# Substitutions in an antibody Fv against a Pedobacter DUF3606 protein

The target is a DUF3606 domain-containing protein from Pedobacter.

Target sequence: MNNFPSLPNKKSIIDLTDEKAQHYWAARLGTTIEGLKSAIRACQSMEAEEVQAYIQDSARTRKLWAADRAHLFG

Starting Fv, with heavy (HC) and light (LC) chains each numbered sequentially: VH: QVQLQQSGAELVRPGTSVKMSCKAAGYTFSPNFLGWIKQRPGHGLEWIGDIFIHWSDPNYNEKFKVKATLTADTSSVTAYMQLSSLTSEDSAIYYCTRSRQFILPYWGQGTLVTVSA VL: DIVMTQSPSSLAMSVGQKVTLSCKSSQSLFSSLNQKNRLAWYQQKPGQSPKMLVYFADTRFSGVPDRFIGSGSGTDFTLTISSVQAEDLADYFCQQNLRPPFTFGAGTKLELK

Modelled complex:
Amino acid sequence: MNNFPSLPNKKSIIDLTDEKAQHYWAARLGTTIEGLKSAIRACQSMEAEEVQAYIQDSARTRKLWAADRAHLFG
Amino acid sequence: QVQLQQSGAELVRPGTSVKMSCKAAGYTFSPNFLGWIKQRPGHGLEWIGDIFIHWSDPNYNEKFKVKATLTADTSSVTAYMQLSSLTSEDSAIYYCTRSRQFILPYWGQGTLVTVSA
Amino acid sequence: DIVMTQSPSSLAMSVGQKVTLSCKSSQSLFSSLNQKNRLAWYQQKPGQSPKMLVYFADTRFSGVPDRFIGSGSGTDFTLTISSVQAEDLADYFCQQNLRPPFTFGAGTKLELK
């Protein structure tokens, strides 16, 4: 914790040790295993809250982009 | 407590390859992501790429995608970088870094590569 | 690519003086994900590896003296050394970590008189 730029709160750490753990975490974060791995790579975090925020932000961004295009070109 | 121990200096000829290592050591924390940075005199710092240690999944700066190959050994928490088809432009100090959210709080001591005919 | 421009390229100062180093990016570094500017500052003393001073533009890394102050937002950032010490002789680099490729500024060399 103290050896790394830290968030102020204790966080759950994603465990990718085996396939069972990967399925558990993908389900818990509302994504696929591929989505989970992509999110971890894209945000470089093993903290569940940070990865969840990235996944939620990506979904919101795609939704806003689609709505914006429909409004402007529709 | 987190220390990145890089392999020693390399004196190599043009057209050859070199492979260097970066081993994480420490009792309080093990890194999940290791990055690689190139430093040439007069050219500043360049991000080469990084690797997710758990399943050896690299991410490259497009500039280095052909030049560099990043791999990792999860069990020993060691990352490797191989540089291919060496030229004088590859002469540099290469740092490994601990990376989190692409922030680089810890750097290895560097590996000096000298490409000389 | 996001271009990082640092100024001045070099600077000579006396112990105790206030130093302000500039770093400008070609695009905004603000991230809506965590509401932070994705800008870090590193110090590199002669013959040593870089060391992180500041991340998220204004957050001092653990163990870094209080005299190092990061500030700015968007495209304009500064590192201020409120009272320069002899051991602050180094090169100072900024780095954006918003979007790959993660690019560095060319650096500012701080020399002490």
């Amino acid at each position: 914790m103290n050896n790394f730029p830290s968030l102020p709160n204790k966080k759950s750490i994603i465990d990718l040790t085996d396939e069972k753990a990967q399925h558990y975490w993908a389900a818990r974060l509302g994504t696929t295993i591929e989505g989970l791995k992509s999110a971890i790579r894209a945000c470089q975090s093993m903290e569940a809250e940070e990865v969840q925020a990235y996944i939620q932000d990506s979904a919101r961004t795609r939704k806003l982009w689609a709505a914006d295009r429909a409004h402007l070109f529709g | 407590q987190v220390q990145l121990q890089q392999s020693g200096a390399e004196l190599v000829r043009p057209g050859t390859s070199v492979k260097m290592s970066c081993k994480a050591a420490g009792y309080t924390f093990s890194p999940n992501f290791l990055g690689w940075i190139k430093q040439r005199p007069g050219h500043g710092l360049e991000w080469i790429g990084d690797i997710f240690i758990h399943w050896s999944d690299p991410n490259y700066n497009e500039k280095f995608k052909v030049k560099a190959t990043l791999t990792a050994d999860t069990s020993s928490v060691t990352a490797y970088m191989q540089l291919s088809s060496l030229t004088s432009e590859d002469s540099a100090i290469y740092y490994c870094t601990r990376s989190r959210q692409f922030i680089l709080p810890y750097w290895g001591q560097g590996t000096l590569v000298t490409v000389s005919a | 690519d996001i271009v990082m421009t640092q100024s001045p390229s070099s600077l000579a100062m006396s112990v105790g003086q206030k130093v302000t180093l500039s770093c400008k990016s070609s695009q905004s570094l603000f991230s809506s994900l965590n509401q932070k500017n994705r800008l870090a500052w590193y110090q590199q003393k002669p013959g040593q590896s870089p060391k992180m001073l500041v991340y998220f533009a204004d957050t001092r890394f653990s163990g870094v003296p209080d005299r190092f102050i990061g500030s700015g937002s968007g495209t304009d950032f500064t590192l201020t050394i409120s009272s320069v010490q002899a051991e602050d002789l180094a090169d100072y680099f900024c780095q954006q970590n918003l979007r790959p490729p993660f690019t560095f500024g060319a650096g500012t060399k701080l020399e002490l008189k």

All structures and outcomes here are model predictions, untested by experiment.

## The heavy-chain loops

Trial 1 combined HC N32G in CDR-H1 with HC R98S in CDR-H3. The starting design had no reliable placement on the target, so neither old residue had assignable contacts. Predicted binding was about the same, and trimming these side chains left the placement uncertain.

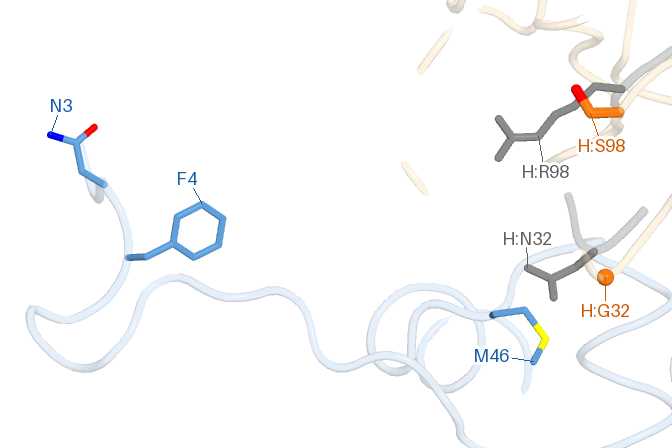
HC N32G and R98S with target Asn3, Phe4 and Met46; in all close-ups, old side chains are gray, new ones orange and target residues blue. Each close-up shows one of several predicted models, with close polar atoms joined by dashes; some don't hold up in repeat predictions, and the text doesn't count them.

In trial 2, HC F52M replaced a CDR-H2 ring of unknown contacts with a flexible hydrophobic chain. Computed binding hardly moved, and no clear pose emerged.

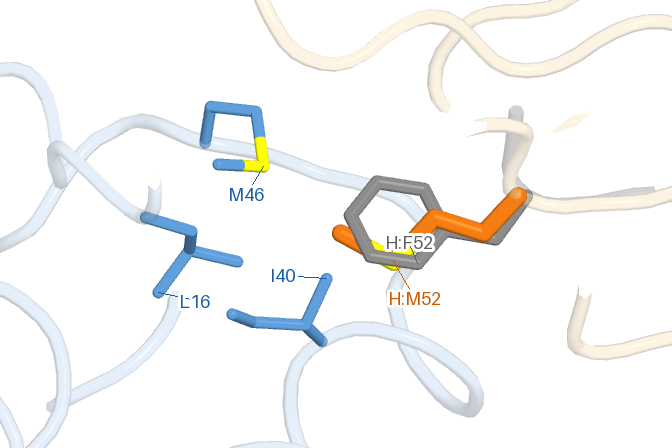
HC F52M with target Leu16, Ile40 and Met46.

Trial 3, HC Q101K, put a positive charge in CDR-H3, where Gln101 had no established partner. Predicted affinity stayed roughly level, and the complex remained ill-defined.

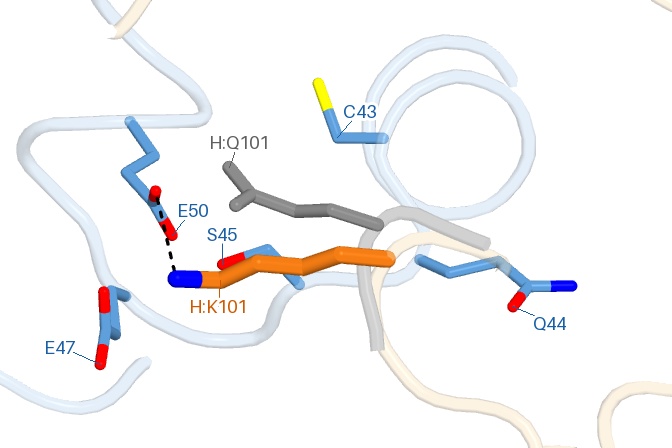
HC Q101K with target Cys43, Gln44, Ser45, Glu47 and Glu50.

Trial 4 paired HC R98I with HC F102S, removing a charge and a ring from CDR-H3, neither with known contacts. This was a poorer predicted binder. Its pose was also uncertain, and either substitution could have been responsible.

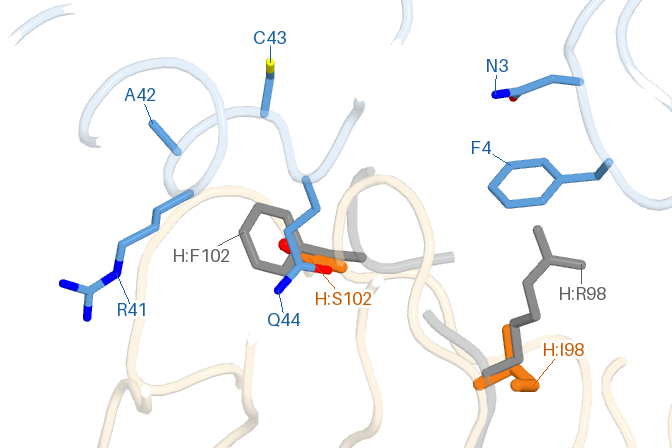
HC R98I and F102S with target Asn3, Phe4, Arg41, Ala42, Cys43 and Gln44.

HC F33Y, in trial 5, added a hydroxyl to a CDR-H1 ring whose partners were unresolved. Computed binding went down, with no dependable contacts to explain why.

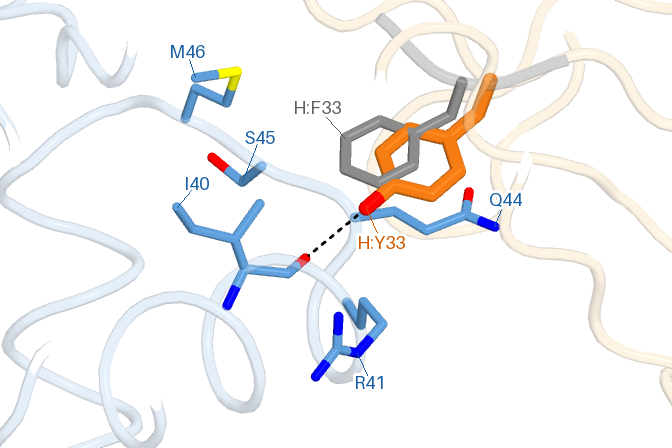
HC F33Y with target Ile40, Arg41, Gln44, Ser45 and Met46.

Trial 6 exchanged the same ring for an amide through HC F33Q. Predicted binding was weaker, and the pose stayed unsettled. Both replacements were more polar than phenylalanine, suggesting a preference for a nonpolar side chain here.

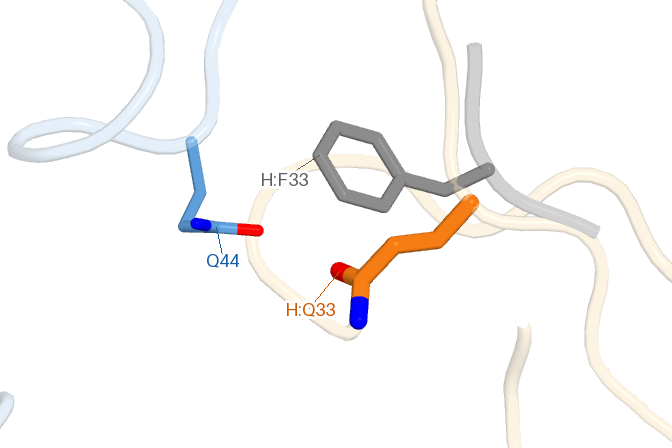
HC F33Q with target Gln44, the old binder overlaid on the new pose.

## CDR-L1 and the heavy-chain loops

Trial 7 joined HC N59P in CDR-H2 to LC S32D in CDR-L1, at positions without defined contacts. The pair was computed to be unfavorable and gave no trustworthy pose. Proline restricts the backbone and aspartate adds charge, but their effects could not be separated.

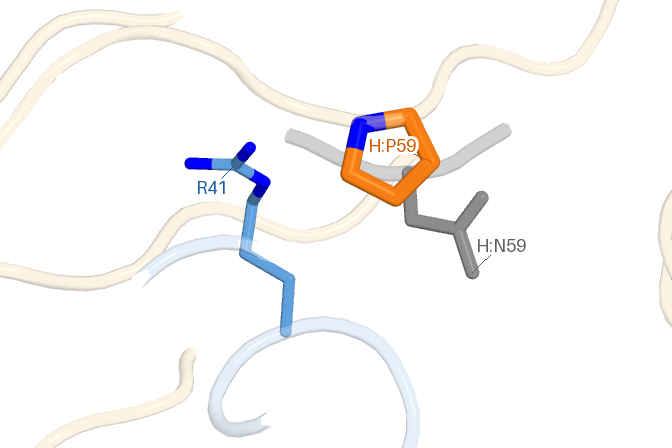
HC N59P with target Arg41.

In trial 8, HC F52Q swapped the still unplaced Phe52 for a polar residue. Predicted affinity was essentially unchanged. As with methionine, there was no settled interface in which to judge the side chain.

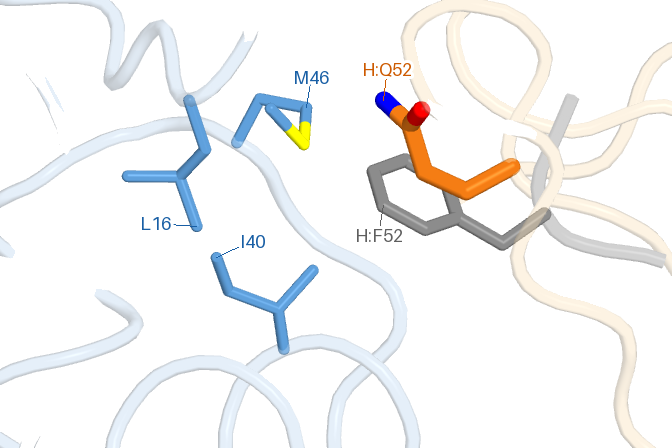
HC F52Q with target Leu16, Ile40 and Met46.

Trial 9 made HC R100V in CDR-H3 and LC L33F in CDR-L1, where neither old residue had identifiable partners. Computed binding fell. The placement remained doubtful and offered no explanation, and the starting sequence was still the working design.

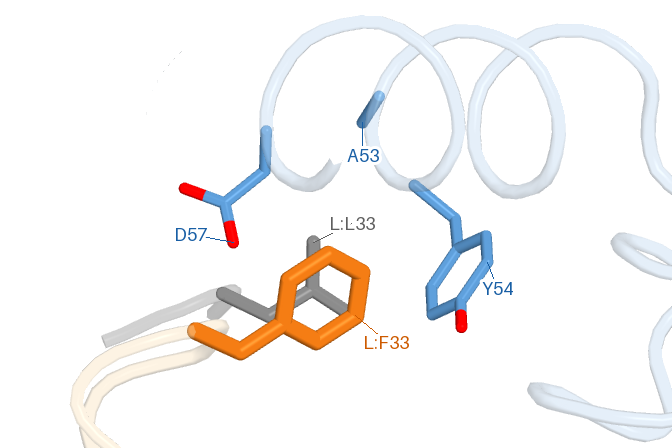
LC L33F with target Ala53, Tyr54 and Asp57.

Trial 10 brought back HC Q101K, now with LC S31D in CDR-L1. Neither HC Gln101 nor LC Ser31 had reliable contacts. Predicted binding was stronger, and the pair entered the working design.

A confident pose appeared. HC Lys101 hydrogen-bonded with target loop residue Gln44, including backbone to backbone, and lay against Glu50 in the adjoining target helix, forming a salt bridge. LC Asp31 had no consistent contact with the target. Lysine suits an acidic surface, but it had made little difference alone in trial 3. The gain therefore seemed to need Asp31 too, for reasons the contacts did not reveal.

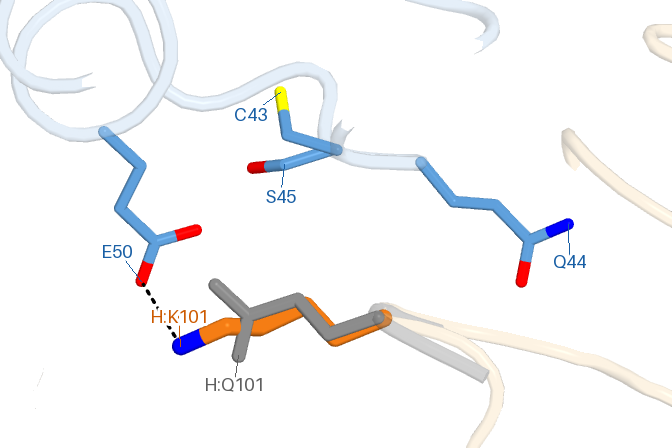
HC Q101K with target Cys43, Gln44, Ser45 and Glu50.

In trial 11, HC K101N shortened and neutralized the residue touching target Gln44 and Glu50. Predicted affinity was lower. Asn101 kept the backbone pairing with Gln44 and hydrogen-bonded to Glu50 and the target Cys43 backbone, but the salt bridge was gone. The pose shifted, parting HC Phe33, Trp55 and Asp57 from target Met46, Gln22 and Lys37, respectively. Hydrogen bonds apparently could not replace lysine's reach and charge, so Lys101 stayed.

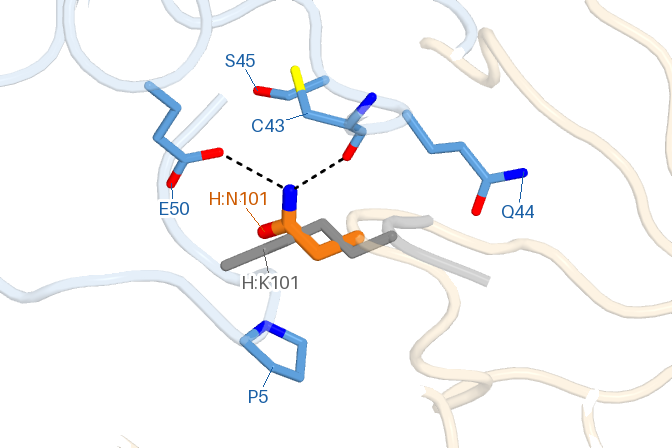
HC K101N with target Pro5, Cys43, Gln44, Ser45 and Glu50.

## CDR-H2 and its neighboring loops

Trial 12, HC F52W, enlarged a ring that now rested on target Leu16, Ile40 and Met46. The result was a better predicted binder and became the working design.

Trp52 kept Leu16 and Ile40, trading Met46 for target Lys37. Elsewhere, HC Lys101 gained contact with target Ser45 and a salt bridge to Glu47, while HC Phe33 left Met46 and HC His54 and Trp55 left Leu16. The broader indole probably covered this hydrophobic patch better, perhaps including the aliphatic stem of Lys37. Methionine and glutamine had been tried only before the pose settled, so their neutral results were not directly comparable.

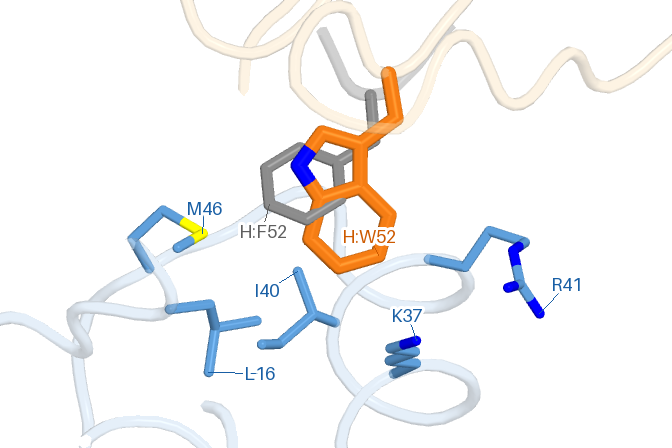
HC F52W with target Leu16, Lys37, Ile40, Arg41 and Met46.

Trial 13 tested HC D50S in CDR-H2, where Asp50 hydrogen-bonded to target Gln44. Computed binding went down sharply. Ser50 still made a hydrogen bond to Gln44, but the pose moved and HC Lys101 lost target Ser45 and Glu47. Aspartate's length or charge may have held the Fv in register, a reminder that keeping a hydrogen bond does not guarantee keeping the geometry.

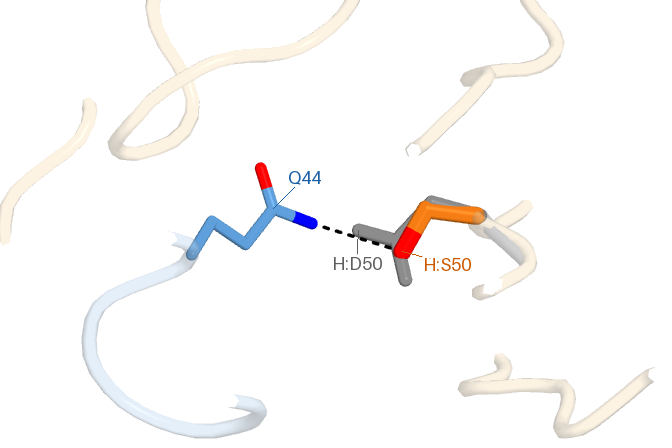
HC D50S with target Gln44, the old binder overlaid on the new pose.

Trial 14 combined HC F33I with LC N34S in CDR-L1. HC Phe33 had lain against target Ile40 and Gln44, while LC Asn34 only grazed Glu50. Predicted binding was much weaker, and the complex lost its defined pose. Since tyrosine and glutamine had also fared poorly at HC position 33, losing the flat, nonpolar ring was a plausible cause, although N34S may have contributed.

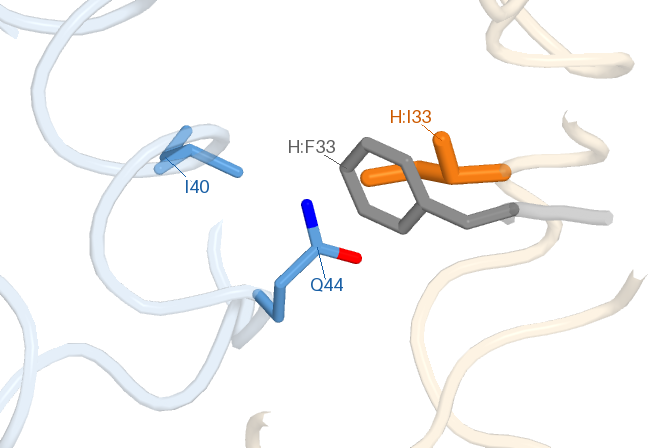
HC F33I with target Ile40 and Gln44.

Trial 15 paired HC W55F in CDR-H2 with HC R100Q. Trp55 had touched target Gln22 and Lys37, and Arg100 had formed a salt bridge with target Glu47. The combination was computed to be favorable and was kept.

Phe55 retained both neighbors and added target Leu16, while HC His54 gained a hydrogen bond to the target Thr17 backbone. Gln100 gave up the salt bridge and only brushed Gln44. The smaller ring may have let CDR-H2 sit closer, but neither substitution was tested alone.

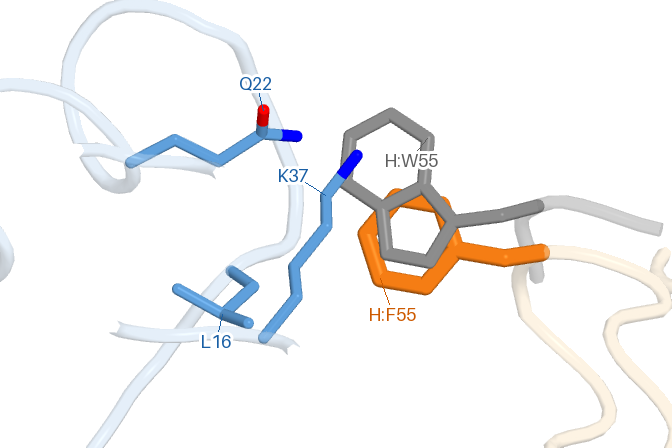
HC W55F with target Leu16, Gln22 and Lys37.

## The whole interface

The best design came from trial 15 and carried HC F52W, W55F, R100Q and Q101K with LC S31D. Its predicted binding was far stronger than the starting design's, and its interface was confidently modelled.

Final sequences: VH: QVQLQQSGAELVRPGTSVKMSCKAAGYTFSPNFLGWIKQRPGHGLEWIGDIWIHFSDPNYNEKFKVKATLTADTSSVTAYMQLSSLTSEDSAIYYCTRSQKFILPYWGQGTLVTVSA VL: DIVMTQSPSSLAMSVGQKVTLSCKSSQSLFDSLNQKNRLAWYQQKPGQSPKMLVYFADTRFSGVPDRFIGSGSGTDFTLTISSVQAEDLADYFCQQNLRPPFTFGAGTKLELK

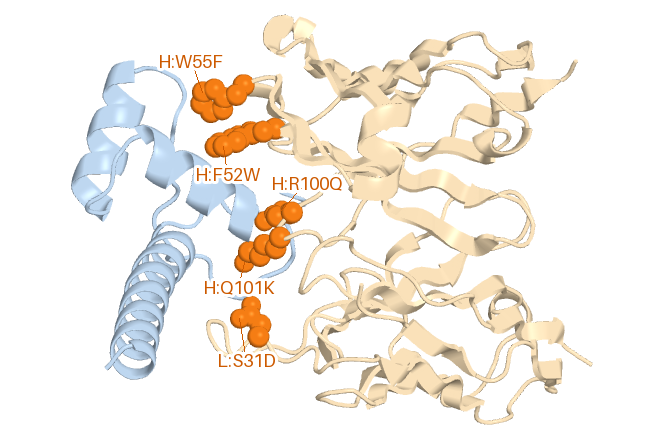
The final complex, with the target pale blue, the binder pale orange and side chains that differ from the start as orange spheres.

The predictions favored aromatic cover for the target surface around Leu16, Lys37 and Ile40, supplied by HC Trp52 and Phe55, with HC Phe33 against Ile40 and Gln44. At the edges, HC His54 hydrogen-bonded to the backbone of target Leu16 and Thr17, and HC Asp57 formed a salt bridge with Arg41.

Target Gln44 was the polar hub, bonding with HC Asp50, Ser99 and the backbones of Lys101 and Phe102, whose ring lay along target Ala42 to Gln44. Target Glu47 and Glu50 favored a long, positive side chain at HC position 101, despite the like charge of target Lys11 nearby. That lysine helped in a background containing LC Asp31. LC Leu33 covered target Ala53, Tyr54 and Asp57, while LC Asn34 touched Glu50 and HC Asn32 touched Met46, though none of these three binder residues was varied alone.

The predictions argued against shortening and neutralizing HC Asp50 or Lys101, and against replacing HC Phe33, even with tyrosine.